Mutating a nanobody against a bacterial DUF190 domain-containing protein

The target, a DUF190 domain-containing protein: MSTMVPVQLLRVYCGEATRHDGMPLYEALLKAARAHGMAGATVMRGFMGFGADSLLHTARILRLSEDLPVIVEIVDSPERMADFLPVAQAMVTKGTLVLEEARGAICPPPLRPDGED

The starting nanobody: DVQLVESGGGLVQAGGSLRVSCAASGRTDSINWMGWFRQAPGKEREFVAAILWEVGVTYYADSVKGRFTISRDSAKNTVYLQMNSLKPEDTAVYYCAASRRPLTRVSDFLSQVDYWGQGTQVTVSS

A model of the two together, with the target as the first chain:
């Protein structure tokens, strides 16, 4: 039976057009998470939404440039996330970060301490 | 299978500036991050700055924040360290470093280095 252990989910809500150092912020966050060896990261595209600026962003608006909402979700243990979170906070100058406490199992599991299950 | 060559070291007066660079060659296609370390006589090698290669996120030791800037030129496989407002305590051999490994602990870059350069001397006179 897989053991459900504490994990943290970091969700970054940002616009598709928001950039970090010339790269889309969502892509930069994904690459940074991978470079840190985080257990997982996924970019999800929203159909409609708004952030701290209260501007409605939607694919349904017939305009030449659309800034669709995206959610970048990154998961790992609290220890790994404590190391990565400041990096993400420094990268996200526009957007909302939410940290959620959860229980989960990372498959395959990270290195297990010898002698204890 | 990765070679790192530093250049740009030298003698500079306190308050001055200096730029060192490090060119990577060989099998560079999977380098995850590059950075700089320094070692003063009688002291242990210490972290100075690092940059994630693909995304350009930067990290600095507290002792150099605001004075040093790390950057990269992906086309030349080269990392740079711009050192401004130099102090005599910045005197050290500066080593280029590279790693293919995930950066699992930002507080321990040293243990995650795969490749070292030969080092370049930086001397800051009073």
């Amino acid at each position: 039976m897989s053991t459900m252990v504490p994990v943290q989910l970091l969700r970054v809500y940002c616009g598709e057009a928001t950039r970090h150092d010339g790269m889309p912020l969502y892509e930069a966050l994904l690459k940074a998470a991978r470079a840190h060896g985080m257990a997982g990261a996924t970019v999800m595209r929203g159909f409609m939404g708004f952030g701290a600026d209260s501007l409605l962003h939607t694919a349904r608006i017939l305009r030449l440039s659309e800034d669709l909402p995206v959610i970048v979700e990154i998961v790992d243990s609290p220890e790994r996330m404590a190391d990565f979170l400041p990096v993400a906070q420094a990268m996200v100058t526009k957007g909302t970060l939410v940290l959620e406490e959860a229980r989960g199992a990372i498959c395959p599991p990270p290195l297990r301490p010898d002698g204890e299950d | 299978d990765v070679q790192l060559v530093e250049s740009g070291g030298g003698l500079v007066q306190a308050g001055g500036s200096l730029r060192v660079s490090c060119a990577a060659s060989g099998r560079t296609d999977s380098i995850n991050w590059m950075g700089w370390f320094r070692q003063a006589p009688g002291k242990e090698r210490e972290f100075v700055a690092a940059i994630l290669w693909e995304v350009g996120v930067t990290y600095y030791a507290d002792s150099v924040k605001g004075r040093f800037t790390i950057s990269r030129d992906s086309a030349k496989n080269t990392v740079y360290l711009q050192m401004n407002s130099l102090k005599p305590e910045d005197t050290a051999v500066y080593y280029c470093a590279a790693s293919r490994r995930p950066l699992t602990r930002v507080s321990d870059f040293l243990s995650q280095v795969d490749y070292w350069g030969q080092g370049t001397q930086v001397t800051v006179s009073s």

The site lies mainly on two target helices. One carries Ala28, Ala32 and Ala35, whose small side chains leave room for packing, alongside Lys31, Arg34 and His36. The other runs from charged Arg80 and Asp83 to nonpolar Val87, Ala90 and Met91. The nanobody approaches with all three CDRs. Numbering is sequential along each chain, with no antibody scheme applied. All structures and outcomes here come from computation, and none has been measured in the lab.

1. E54L, Y59P and P102V together are predicted to be very harmful, so the starting design remains the baseline. Originally, binder Glu54 forms salt bridges with target Lys31 and Arg34, Tyr59 hydrogen-bonds to target His36, and Pro102 rests against target Gly37. The candidate cannot be placed reliably. Removing the charge and the phenol ring are both plausible costs, but their effects cannot be separated here.

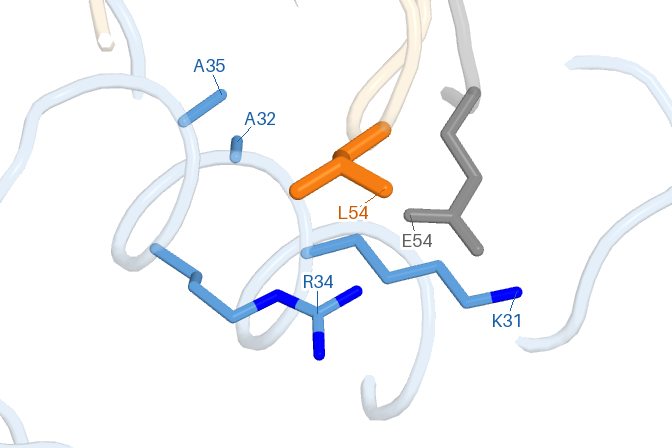
E54L laid onto the baseline pose near target Lys31 and Arg34, with the old side chain gray, the new one orange and target residues blue. These views use one predicted model apiece and draw its polar contacts as dashes; the text follows the consensus of the predictions, so the two can differ.

2. With N32L, L52F and E54Y, the modelled interface deteriorates sharply. In the baseline, binder Asn32 hydrogen-bonds to the backbone of target Ala35, and binder Leu52 covers target Ala32 and Ala35. Leucine cannot replace that side-chain bond, and two new aromatic rings may crowd the helix, though no trustworthy pose emerges to confirm this.

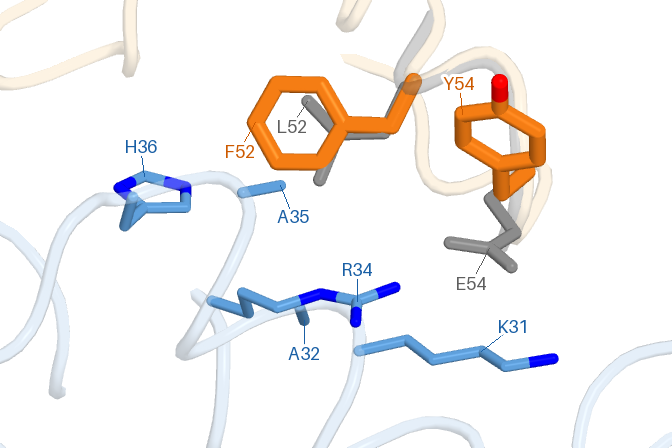
E54Y and L52F laid onto the baseline pose beside target Lys31, Ala32, Arg34 and Ala35.

3. T104R in CDR3 is computed to be favorable and becomes the baseline. Threonine lies against target Arg80; arginine keeps that contact and adds a hydrogen bond involving the backbone. Two positive charges now sit close together, but the packing and the new bond apparently outweigh the repulsion.

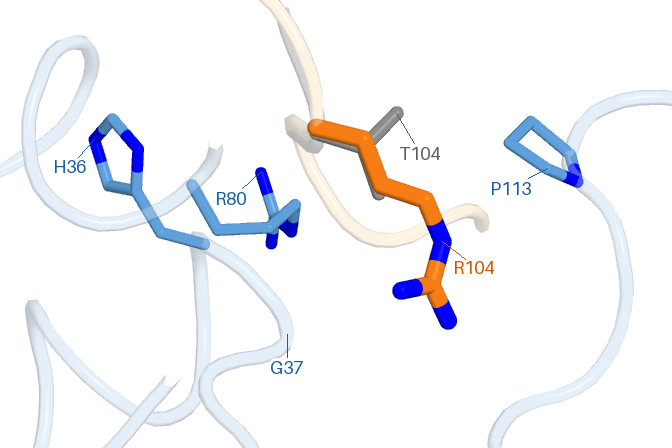
T104R with target His36, Gly37, Arg80 and Pro113.

4. R101E, L103M and R105H, all in CDR3, are predicted to be harmful and are dropped. Binder Met103 keeps leucine's backbone hydrogen bonds to target Ala35 and His36. Position 101 has no lasting target contact either way, and position 105 still only grazes target Asp83. The contacts do not explain the loss, although removing two arginines and adding a glutamate may suit this acidic neighbor poorly.

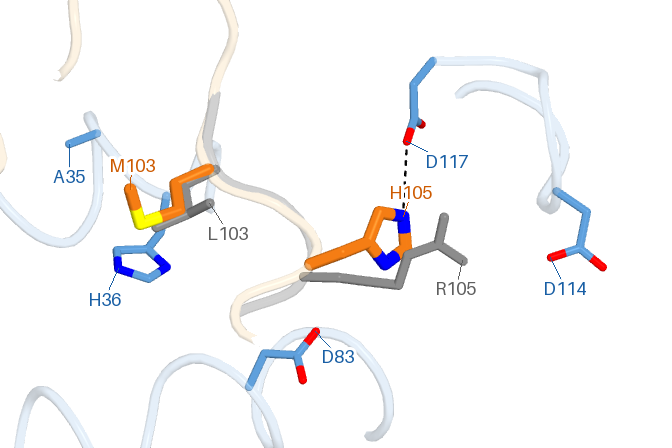
L103M and R105H with target Ala35, His36, Asp83 and Asp114.

5. The modelled interface improves with W33F, Q112R and V113A, and all three are carried forward. In CDR1, Phe33 settles against target Ala35 and His36, where the larger tryptophan has no stable contact. In CDR3, Arg112 newly reaches target Pro113, while binder residue 113 stays out of contact. Elsewhere, framework Arg72 gains a salt bridge to target Asp21, and binder Glu54 pairs with target Lys31 instead of Arg34. The added packing probably helps, but no single mutation can take the credit.

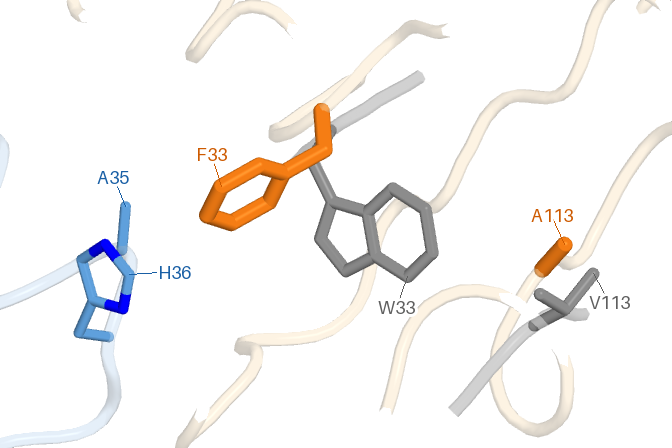
W33F and V113A with target Ala35 and His36.

6. L103F, R105K and R112Y are computed to be strongly unfavorable. The backbone bonds at binder position 103 survive, and Tyr112 still meets target Pro113. However, the baseline's Arg105 forms a salt bridge with target Asp83, which lysine hardly reaches. Binder Phe33 also loses its packing, and Leu52 comes off target Ala32, suggesting a shift in how the nanobody sits.

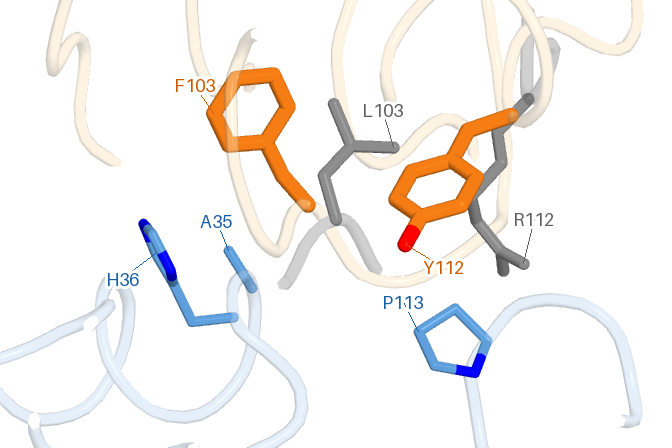
L103F and R112Y with target Ala35, His36 and Pro113.

7. V55W, P102M and R104N make the modelled interface deteriorate severely, leaving no dependable pose. Binder Val55 normally fits against target Ala28 and Lys31, where tryptophan may be too large. Asparagine also cannot keep the salt bridge that binder Arg104 now makes with target Asp83. Both explanations are inferred from the old contacts alone.

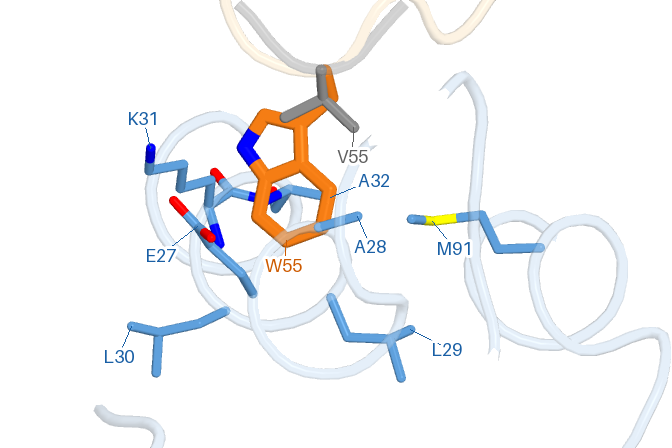
V55W laid onto the baseline pose among target Ala28, Lys31, Ala32 and Met91.

8. L52I, E54Q and D108N are predicted to be harmless but bring no gain, so the baseline stays. Binder Ile52 covers target Ala32 and Ala35 as leucine does, and binder Asn108 just brushes target Glu116. Gln54 gives up the salt bridge and most of the packing with target Lys31, which suggests that this charge pair is dispensable, at least in this combination.

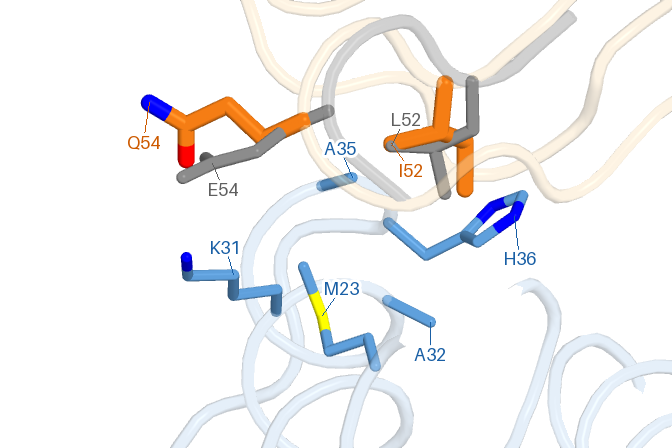
L52I and E54Q with target Met23, Lys31, Ala32 and Ala35.

9. The candidate with F33Y, G56P and P102L is computed to be unfavorable. Binder Pro56 and Leu102 gain packing against target Asp21 and Gly37, respectively. Against that, Tyr33 loses phenylalanine's hold on target Ala35 and His36, perhaps because the hydroxyl fits poorly, and the salt bridges from binder Glu54 and Arg72 disappear. The new contacts seem not to repay those losses.

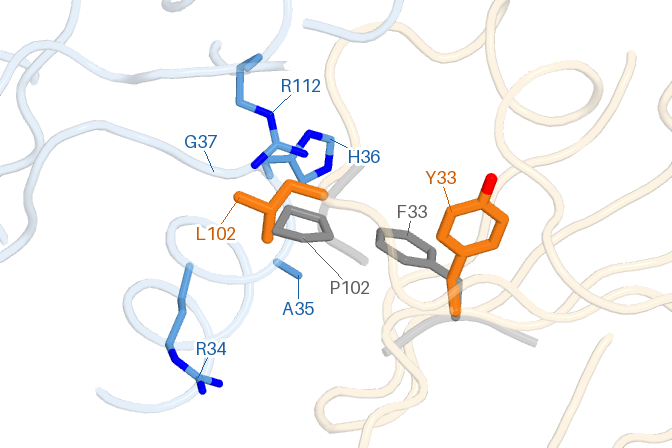
P102L and F33Y with target Arg34, Ala35, His36 and Gly37.

10. P102M alone is predicted to be very harmful. The CDR3 proline only skims target residues Arg34 to Gly37, whereas methionine presses against Gly37. Yet binder Phe33 loses its packing and Leu52 leaves target Ala32. Proline restricts the backbone, so it may hold the loop in a shape that lets these residues seat, consistent with the poor showing of the earlier candidates that replace it.

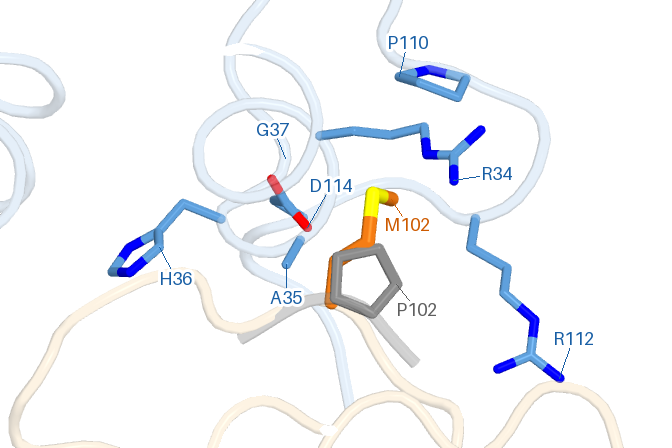
P102M with target Arg34, Ala35, His36 and Gly37.

11. With L103I, the modelled interface deteriorates. Isoleucine keeps the backbone bonds to target Ala35 and His36 and even adds packing against the histidine. Once more, though, binder Phe33 disengages and Leu52 loses target Ala32. Branching closer to the backbone may nudge the neighboring residues out of place.

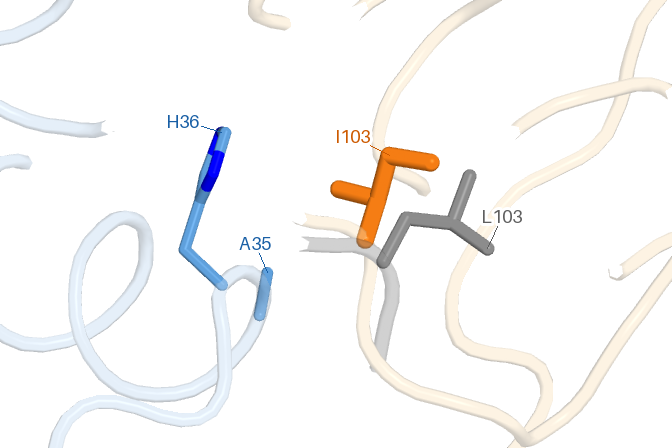
L103I with target Ala35 and His36.

12. On its own, E54L in CDR2 is computed to be highly unfavorable. Leucine loses the salt bridge to target Lys31 and makes only glancing contact with it and target Met23. The same binder Phe33 and Leu52 contacts go too. Since glutamine is tolerated in candidate 8, the likelier problem is a nonpolar, branched side chain in a polar spot, beyond the loss of charge.

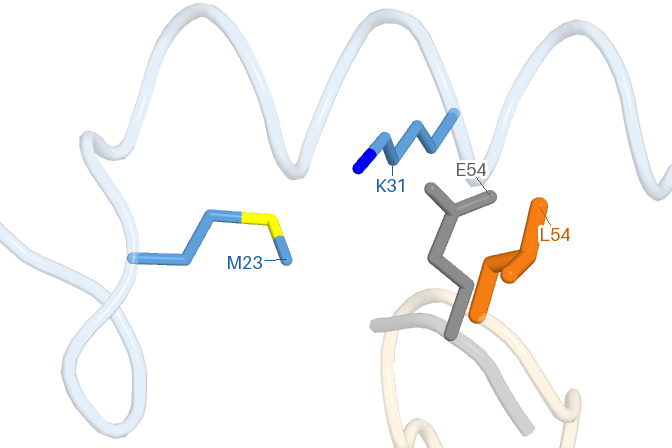
E54L with target Met23 and Lys31.

13. V57F, V106I and L110G are predicted to be helpful and form the new baseline. In CDR2, valine reaches only target Met91, while phenylalanine spreads across Val87, Ala90 and Met91, a nonpolar patch well suited to a ring. Binder positions 106 and 110 have no persistent target contact before or after, and Arg104 loses a backbone hydrogen bond to target His36. Phe57 offers the most visible explanation, but it is not tested alone, and the CDR3 mutations could act through loop shape.

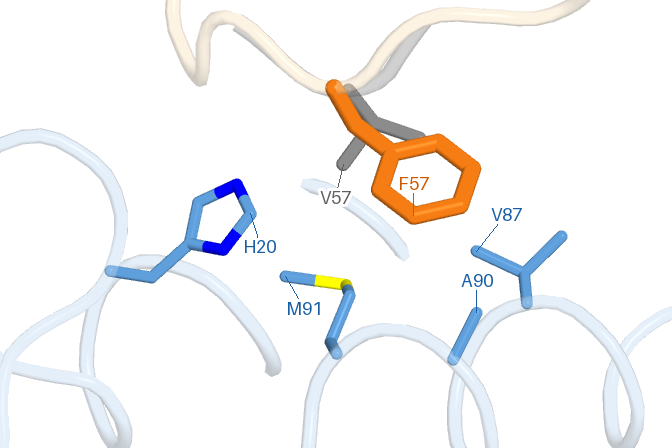
V57F with target His20, Val87, Ala90 and Met91.

14. G56A, Y59E and R112T cause a large deterioration in the modelled interface. Binder Glu59 loses tyrosine's hydrogen bond and packing with target His36, and Thr112 no longer lies against target Pro113. Binder Ala56 stays marginal near target Asp21, whose salt bridge with framework Arg72 is lost. Any of these could contribute.

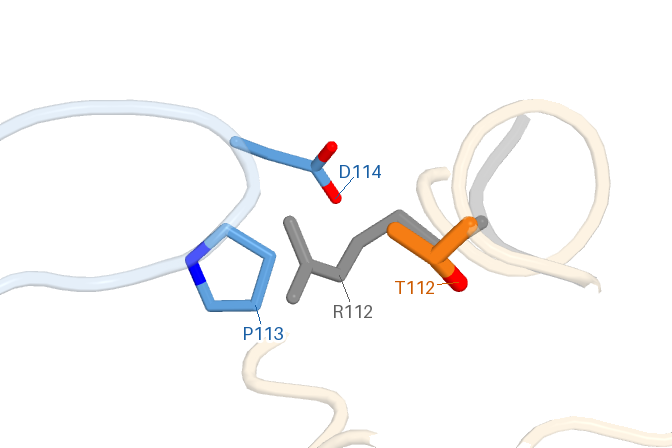
R112T with target Pro113 and Asp114.

15. Y59E by itself is predicted to be very harmful, and the baseline is kept. Glutamate only brushes target His36 and Val87, where tyrosine both hydrogen-bonds to the histidine and lies against it. This mutation alone is enough for a large loss, probably because a short, charged side chain lacks the reach and flat surface of the phenol.

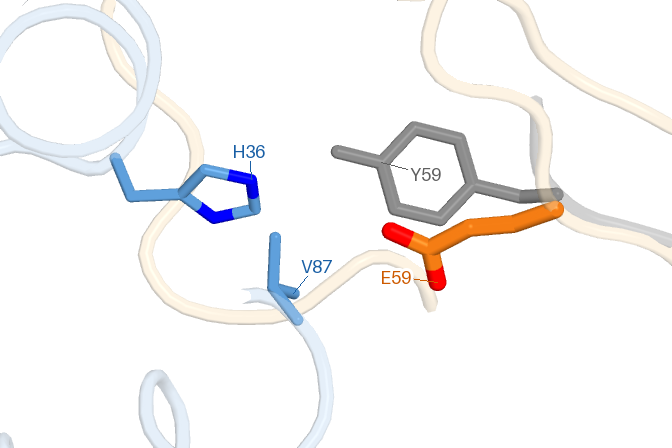
Y59E with target His36 and Val87.

The best design is candidate 13, which carries W33F, V57F, T104R, V106I, L110G, Q112R and V113A. Its interface is modelled with confidence and is predicted to be far better than the starting one.

Its sequence: DVQLVESGGGLVQAGGSLRVSCAASGRTDSINFMGWFRQAPGKEREFVAAILWEVGFTYYADSVKGRFTISRDSAKNTVYLQMNSLKPEDTAVYYCAASRRPLRRISDFGSRADYWGQGTQVTVSS

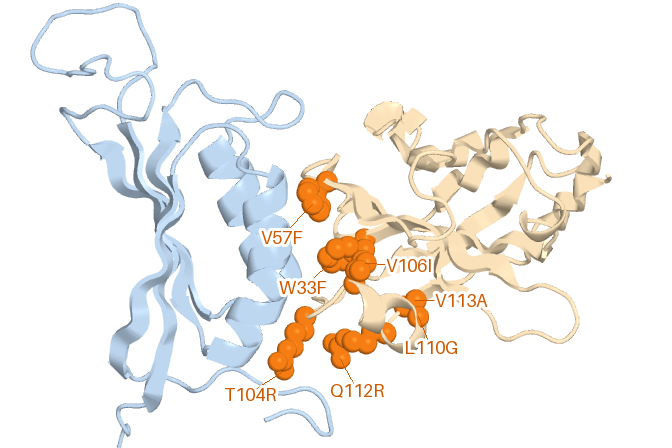
The final complex, with the target pale blue, the nanobody pale orange and side chains that differ from the start as orange spheres.

The predictions favor a binder that fits closely around target Ala35 and His36. On the nanobody, that means phenylalanine at 33, tyrosine at 59 for its ring and hydrogen bond, and proline at 102 beside Leu103, whose backbone bonds to the target. Modest aliphatic side chains at binder positions 52 and 55 suit the alanine-rich helix face, with glutamate or possibly glutamine at 54 next to target Lys31.

On the other helix, the favored design sets an aromatic ring at binder position 57 over target Val87, Ala90 and Met91, and arginines at 104 and 105 against target Asp83. Binder Arg72 and Arg112 add contacts with target loops. The predictions argue most clearly against leucine at 54, glutamate at 59, methionine at 102 and isoleucine at 103. More generally, they disfavor gaining a local contact at the cost of lifting binder Phe33 and Leu52 away from their places on the helix.